# Side-chain edits in a nanobody designed against an Erysipelothrix MmcQ/YjbR protein

The target was an MmcQ/YjbR family DNA-binding protein from Erysipelothrix, and the sequence used may represent one domain of it. The site was a largely helical surface, bordered by loops, that mixed aromatic and aliphatic side chains with many acidic ones.

Target sequence: MKPEKIKQVCLQNKGTVYDFKEEWNAERALVGGKMYLMMGTNKEGDPIVTVKAEPSEGARYREMYPGIITEGYYMNKVHWISIRMDKEVDETLIETLINESYELIFKSLTKKMQTEIK

Starting binder, a 121-residue nanobody (VHH): QVQLVESGGGSVQAGGSLRLSCAASGVTSSIIAMGWFRQAPGKQREFVAAITVSLGATYYADSVKGRFTITRDNAKNTMYLQMDSLKPEDTAVYYCNALLRLSRRSPGFYWGQGTQVTVSS

A model of the two together, with the target as the first chain:
């Protein structure tokens, strides 16, 4: 999936702010001021997208997609996973992971903020 | 309502072959991927193989690479595991697993009941 498509998927999620964090040299998607996606490179220079996942589901994704889905780069490794964007990966899976991450972060917002966004 | 039914297990001598099948029924959502896991007595469940639906990409555990082949029949929602050059170490209950897209934001993992594979020397 191309970087432009990832941004488009994020912007379909209501209340998304898409920015660039210079300290990490990475693009981000946020909702209610909390990040749910980071797009950049790992230490080796491989292109990755990092998203939040439920710990048990994240573990399952890493098992089923060895070498493609790994523990979250520079993030809490229990709650975050990284997807290699230089590998062949079904676009349906990538979209699902992005939208699930959005939902997890959205649910962590205050009820007032959730109502204002939705 | 989603059911995964494994078949094709049984007993075989080392060096033999078996072909496992996993049929998915009651599926009203998109299947994203299917795979096989196994569990030997007293051991943790381990990954064996997976296949994705859109790209047909396959993944294998190092312990089975070159001996096992995973395939899928798109028309029947059925996955197969061809197991060649079987070893006693392959003895386990083999579980089918499927990852479904239940909604745009909600995946679901489903498991079969398992089929026994026994490889004797």
């Amino acid at each position: 999936m191309k970087p432009e498509k990832i941004k488009q998927v994020c912007l379909q999620n209501k209340g998304t702010v898409y920015d660039f964090k210079e300290e990490w040299n990475a693009e981000r998607a946020l909702v209610g001021g909390k990040m749910y996606l980071m797009m950049g490179t790992n230490k080796e220079g491989d292109p990755i997208v990092t998203v939040k996942a439920e710990p048990s589901e994240g573990a399952r994704y890493r098992e089923m997609y060895p070498g493609i889905i790994t523990e979250g780069y520079y993030m809490n490794k229990v709650h975050w996973i990284s997807i290699r964007m230089d590998k062949e990966v079904d676009e349906t899976l990538i979209e699902t992971l992005i939208n699930e991450s959005y939902e997890l972060i959205f649910k962590s917002l205050t009820k007032k903020m959730q109502t204002e966004i939705k | 309502q989603v059911q995964l039914v494994e078949s094709g297990g049984g007993s075989v001598q080392a060096g033999g072959s078996l072909r496992l099948s996993c049929a998915a029924s009651g599926v009203t959502s998109s299947i994203i991927a299917m795979g096989w896991f196994r569990q030997a007595p007293g051991k943790q469940r381990e990954f064996v193989a997976a296949i994705t639906v859109s790209l047909g990409a396959t993944y294998y555990a190092d312990s089975v690479k070159g001996r096992f082949t995973i395939t899928r029949d798109n028309a029947k929602n059925t996955m197969y595991l061809q197991m060649d050059s079987l070893k006693p170490e392959d003895t386990a209950v083999y579980y089918c697993n499927a990852l479904l897209r239940l909604s745009r934001r909600s995946p679901g993992f489903y498991w079969g009941q398992g089929t026994q594979v026994t490889v004797s020397s």

Numbering ran sequentially along each chain and followed no antibody scheme. All structures and effects on binding were computed predictions, not measurements.

In the starting model, the binder's CDR2 lay against target Y65 and the loop from E88 to D90, while its framework covered target R60, E63 and M64. CDR3 stretched from target E57 and Y61 to the helix bearing T96, E100 and E103. Each mutant was made from the running best and compared with it.

## 1. R to S at position 104 and R to Y at position 105

Once both CDR3 edits were introduced, the nanobody became a weaker predicted binder. Binder R104 had only grazed the target, whereas R105 had hydrogen-bonded to target N13, rested against N99, Y102 and E103, and formed a salt bridge with E103. The mutant could not be placed reliably, and the effects of the two edits could not be separated. The starting design was retained.

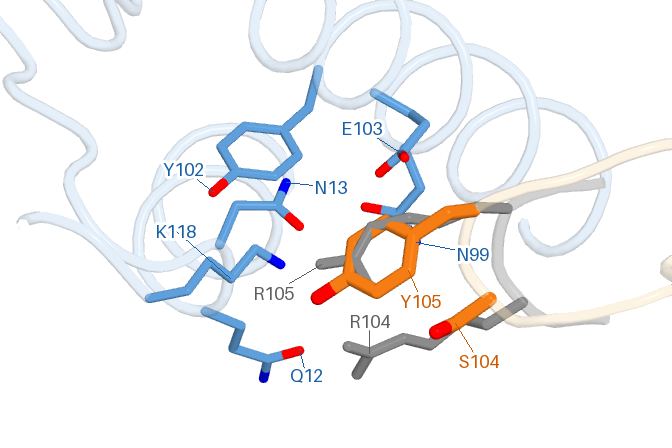
Binder edits R to S at 104 and R to Y at 105 near target N13, N99, Y102 and E103, with old side chains gray, new ones orange and target residues blue. The close-ups each come from a single predicted structure, whose polar contacts are dashed; the text counts only contacts that most of the models share.

## 2. T to A at position 52

Next came T to A in CDR2, which tended to worsen predicted binding. Binder T52 had touched target Y65 and hydrogen-bonded to D90. Alanine lacks the hydroxyl and fills less space, which may explain the decline, although no dependable pose confirmed this. The edit was dropped.

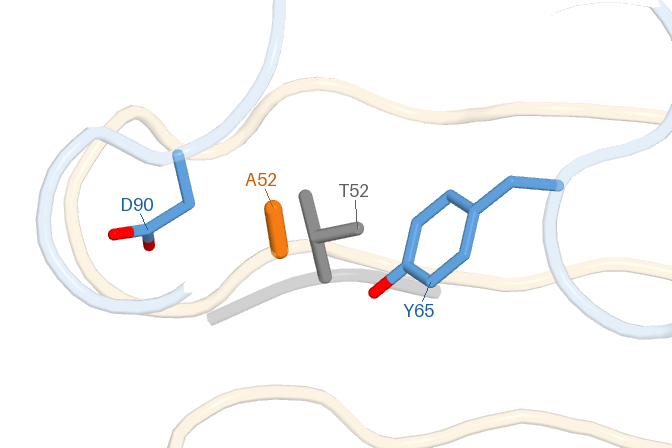
T to A at binder position 52, with target Y65 and D90.

## 3. R to T at position 105

For R to T in CDR3, the predicted binding outlook was positive. Threonine stayed against target N99 and E103 but gave up the E103 salt bridge, the N13 hydrogen bond and the Y102 contact. Meanwhile, neighbouring binder R104 gained a hydrogen bond to target N99, suggesting that a smaller residue let it settle against the helix. This mutant became the running best.

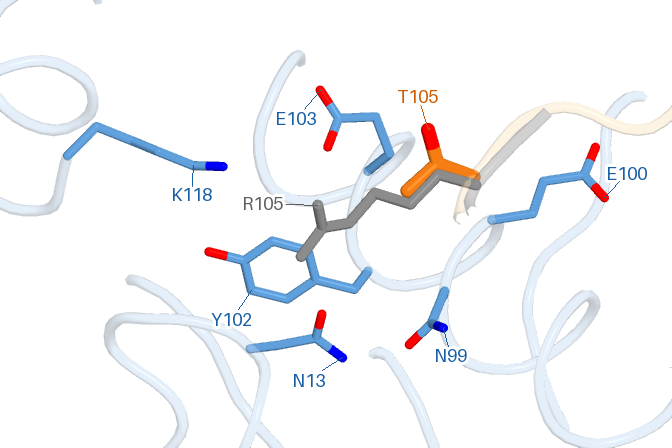
R to T at binder position 105, with target N13, N99, Y102 and E103.

## 4. L to R at position 55 and P to Y at position 107

In this double mutant, the binder's modelled hold on the target was far weaker. L55 in CDR2 had lain along target E88, V89 and D90, with a backbone hydrogen bond to D90, and P107 in CDR3 had touched target E100. The new binding geometry was uncertain, so neither edit could be singled out. Both were discarded.

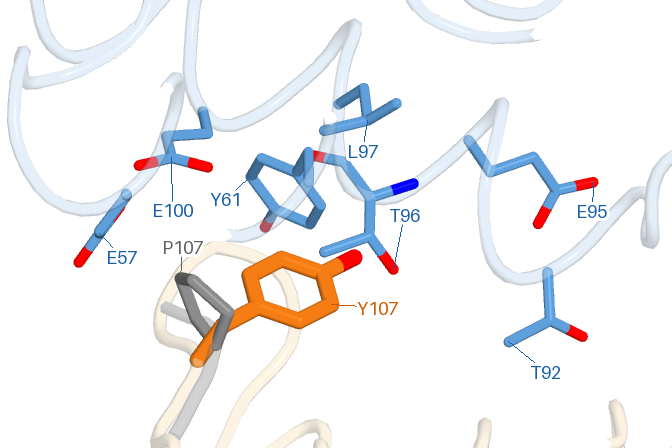
P to Y at binder position 107, with the mutant laid onto the earlier design's pose near target Y61, T96, L97 and E100.

## 5. Y to F at position 59

Once Y to F was introduced in CDR2, the nanobody was predicted to bind about as tightly as before. The ring still met target Y65 and I68 and now reached P66, but the hydrogen bond to the backbone of target E88 disappeared. Elsewhere, binder R101 gained a salt bridge with target E95, and binder F37 left target M64. The hydroxyl appeared dispensable, but the running best kept its tyrosine.

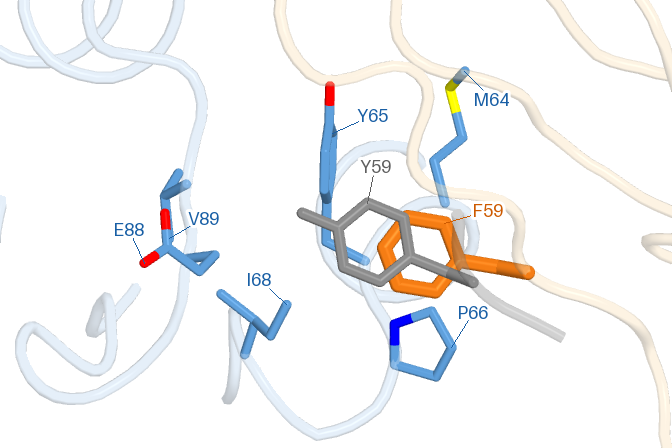
Y to F at binder position 59, with target Y65, P66, I68 and E88.

## 6. P to L at position 107

The next edit, P to L in CDR3, tended to improve computed binding. Proline had touched only target E100. Leucine also reached target Y61, L93, T96 and L97 and made a backbone hydrogen bond to E100, although binder L99 lost contact with target Y61. The longer aliphatic side chain probably filled a largely hydrophobic hollow between the helices. The edit was carried forward.

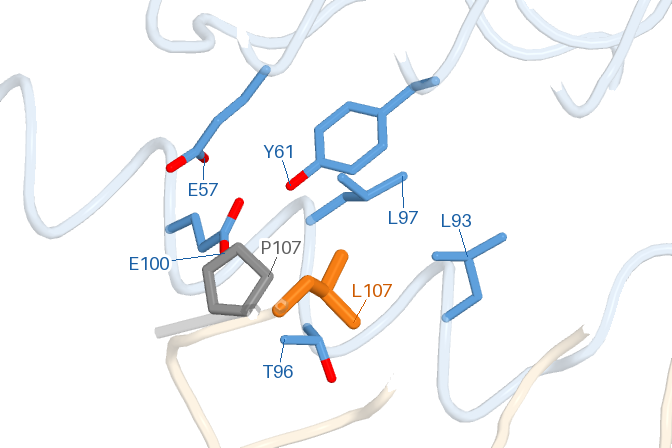
P to L at binder position 107, with target Y61, L93, T96, L97 and E100.

## 7. L to P at position 55 and L to F at position 107

The predicted outlook for this pair was strongly negative. Binder L55 had rested on the target loop from E88 to D90, and binder L107 had occupied the hollow beside target Y61. Proline might have distorted CDR2, or phenylalanine might have crowded the hollow, but no trustworthy pose emerged to distinguish these possibilities. Both leucines were kept.

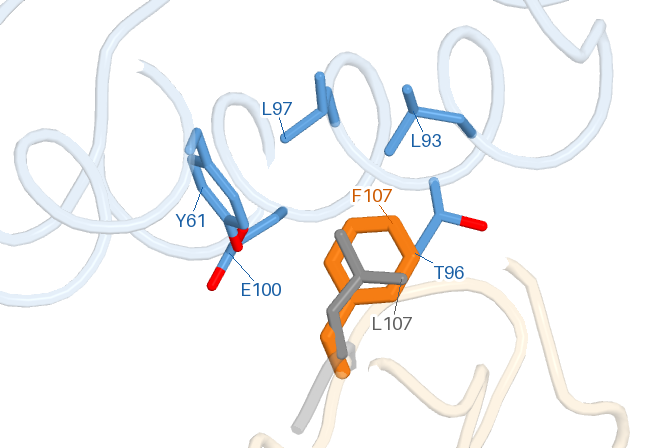
L to F at binder position 107, with target Y61, L93, T96, L97 and E100.

## 8. R to P at position 104

In the R to P mutant, the binder's predicted grip was much weaker. In the running best, this CDR3 arginine had hydrogen-bonded to target N13 and N99 and lain against N99. Proline preserved only the backbone hydrogen bond to N99. Losing the long, hydrogen-donating side chain was a likely cause, perhaps compounded by proline's restriction of the loop. Arginine stayed.

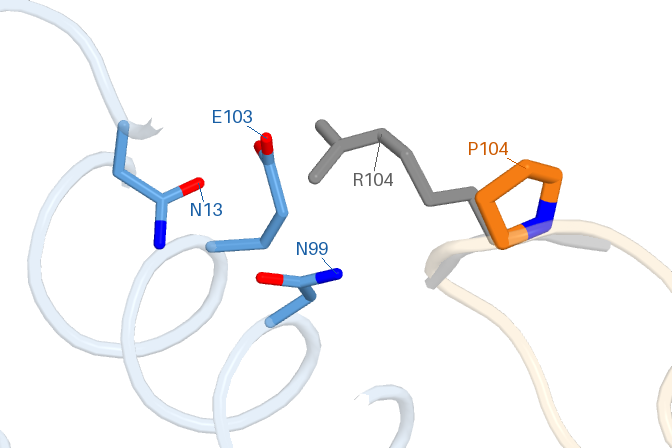
R to P at binder position 104, with target N13, N99 and E103.

## 9. L to D at position 107

Once L to D was introduced, the nanobody became a far weaker binder in the prediction. The leucine had nestled among target Y61, L93, T96, L97 and E100, whereas the mutant found no well-defined placement. Aspartate would presumably have been costly to bury among nonpolar groups and repelled by target E100. The running best was unchanged.

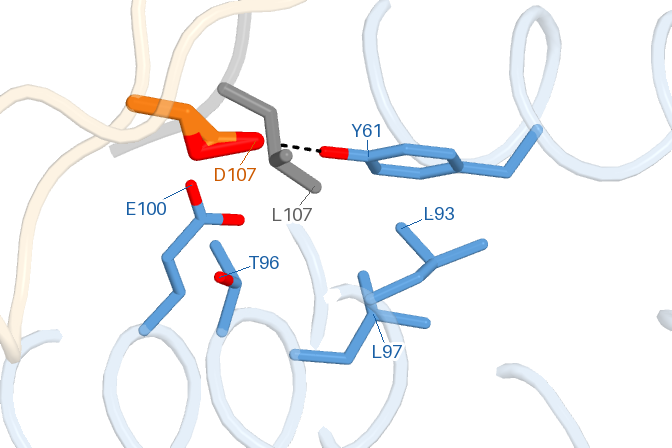
L to D at binder position 107, with target Y61, L93, T96, L97 and E100.

## 10. A to L at position 33 and L to S at position 99

These edits, in CDR1 and CDR3 respectively, together tended to improve predicted binding. Binder A33 had scarcely reached target M64 and Y65, both of which binder L99 had contacted. Afterwards, binder L33 pressed against target Y65, and binder S99 hydrogen-bonded to the same tyrosine. Moving bulk between the loops may have suited both its ring and its hydroxyl, although neither edit was tested alone.

Other contacts also shifted. Binder I32 and S54 gained contacts with target D90, and binder R104 formed a salt bridge with target E103. Binder R101 lost its hydrogen bond to target T96, and binder L107 lost its contact with target L93 and its backbone bond to E100. Both edits entered the running best.

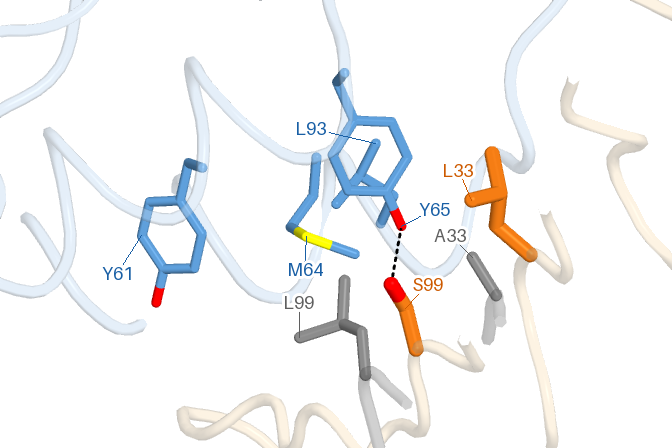
A to L at binder position 33 and L to S at 99, with target Y61, M64, Y65 and L93.

## 11. T to R at position 105

For the return from T to R, the computed binding outlook was strongly negative. Threonine had touched target N99, E100 and E103. Arginine left E100 and recovered the E103 salt bridge, while binder R104 lost its own bridge to that residue. New bonds from binder R101 to target E95 and T96 did not compensate. As mutant 3 had suggested, a long cationic residue here may have interfered with binder R104. Threonine was retained.

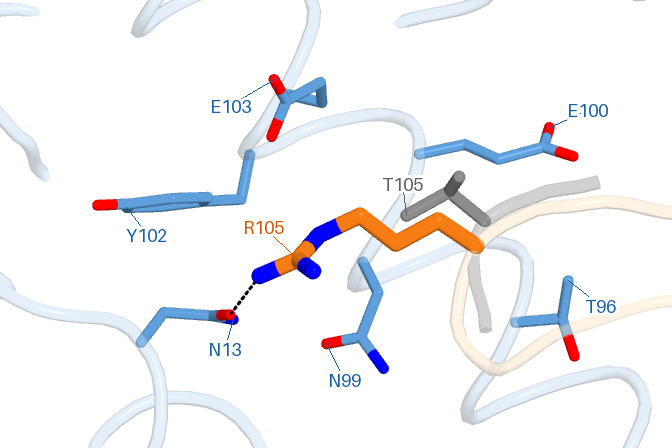
T to R at binder position 105, with target N99, E100 and E103.

## 12. F to L at position 109

In the F to L mutant, the binder's expected hold was essentially unchanged. Like phenylalanine, leucine at this CDR3 position lay against target R60, Y61 and M64, and it added a backbone hydrogen bond to R60. Binder S99 and L107 gained packing against target Y65 and L93 respectively, while binder T105 left target E100. An aromatic ring seemed unnecessary here, but the edit was not adopted.

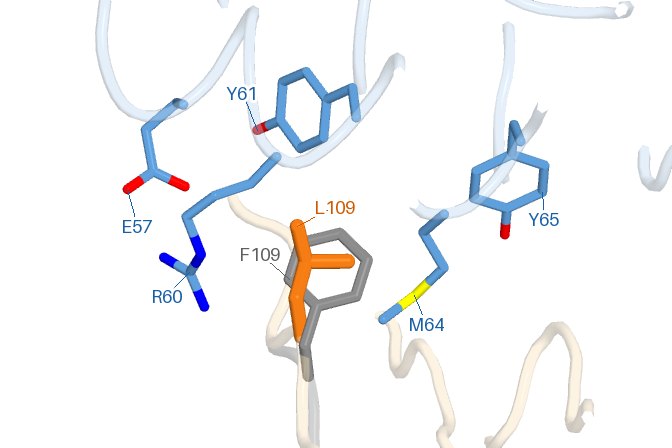
F to L at binder position 109, with target R60, Y61 and M64.

## 13. R to V at position 101 and F to N at position 109

Once these CDR3 edits were introduced, the nanobody became a tighter predicted binder. Valine touched target T92, as arginine had. Asparagine gave up phenylalanine's contacts with target Y61 and M64 but lay against E57 and R60 and hydrogen-bonded to both. Binder L33 extended onto target Y61 and M64, binder F37 exchanged target E63 for R60, and binder I32 left target D90 and T92.

An amide can both donate and accept hydrogen bonds, which plausibly suited the neighbouring acidic and basic residues. The gain nevertheless belonged to the pair, since neither edit was isolated. Both were carried forward.

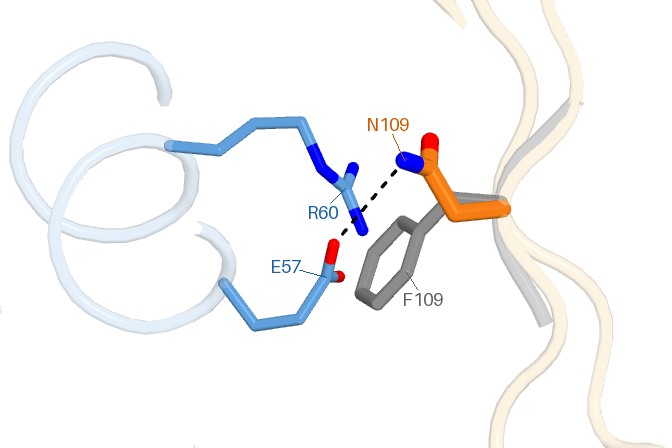
F to N at binder position 109, with the old binder laid onto the new pose beside target E57 and R60.

## 14. S to L at position 99 and T to R at position 105

Restoring these two starting residues tended to worsen predicted binding greatly. Binder S99 had by then been hydrogen-bonding to target R60, and binder T105 had rested on target N99 and E103. The mutant complex was too uncertain to interpret. The result agreed with the earlier cost of arginine at 105 but left the leucine's share unknown. Neither edit was kept.

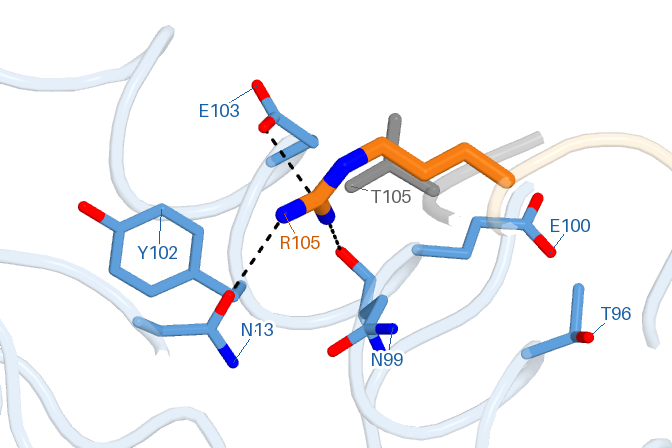
T to R at binder position 105, with target N13, N99, E100 and E103.

## 15. G to K at position 108

The modelled outlook for G to K in CDR3 was strongly negative. Neither residue touched the target consistently, and the only contact lost was the packing of binder N109 against target E57. Contacts therefore explained little of so large a decline. Glycine may have allowed a backbone shape that positioned its neighbours, and it remained in the running best.

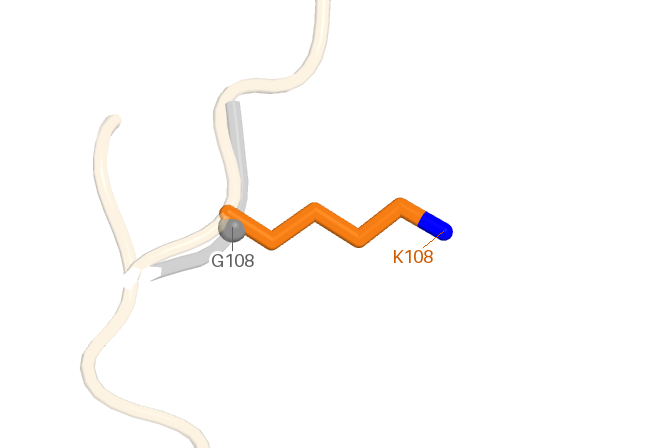
G to K at binder position 108, with no target residue close enough to be drawn.

## 16. R to N at position 104

In the R to N mutant, the binder's predicted hold was far weaker. Arginine had hydrogen-bonded to target N13 and N99, and its replacement yielded no reliable arrangement of the complex. Although polar, asparagine was probably too short to span those residues, an interpretation consistent with the proline result. The edit was discarded.

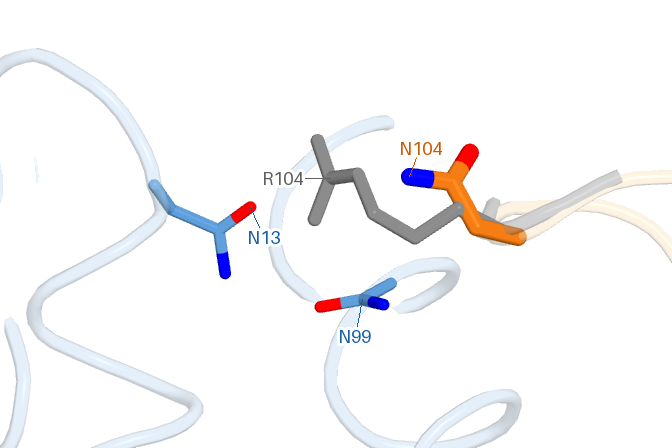
R to N at binder position 104, with target N13 and N99.

## The final design and the target's preferences

The best design overall was mutant 13, which had a confidently modelled interface and was predicted to bind far better than the start. It carried A to L at position 33, L to S at 99, R to V at 101, R to T at 105, P to L at 107 and F to N at 109.

Final sequence: QVQLVESGGGSVQAGGSLRLSCAASGVTSSIILMGWFRQAPGKQREFVAAITVSLGATYYADSVKGRFTITRDNAKNTMYLQMDSLKPEDTAVYYCNASLVLSRTSLGNYWGQGTQVTVSS

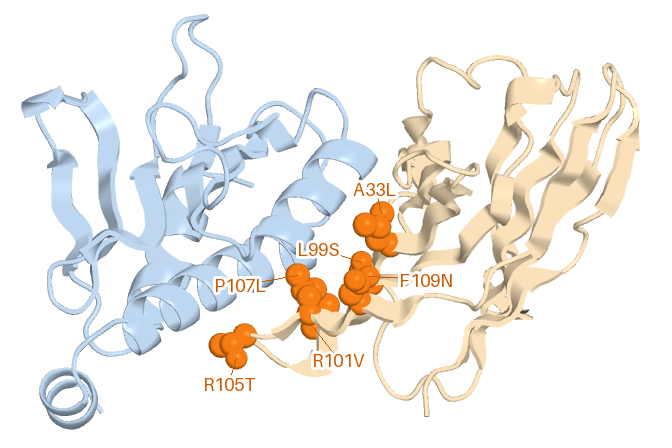
The whole final complex, with the target pale blue, the binder pale orange and side chains that differ from the start shown as orange spheres.

The predictions most clearly favored a CDR3 with leucine at 107 in the hollow lined by target Y61, L93, T96 and L97. They also favored a long hydrogen-bond donor, arginine, at binder 104 reaching target N13 and N99, a compact threonine at 105 and glycine at 108.

Support for the other adopted residues came only from paired edits. These placed a hydrophobic binder L33 over target Y61, M64 and Y65, polar binder S99 and N109 by target R60, with the latter also reaching E57, and binder V101 against target T92. In CDR2, threonine was preferred to alanine at 52, and either tyrosine or phenylalanine served at 59.

The predictions disfavored aspartate at binder 107, proline or asparagine at 104 and lysine at 108. They also disfavored replacing binder L55 while placing an aromatic residue at 107, although those effects were not separated. Despite the acidic site, arginine at 105 was best avoided even when it formed a salt bridge, suggesting that fit and well-placed hydrogen bonds mattered more than added positive charge.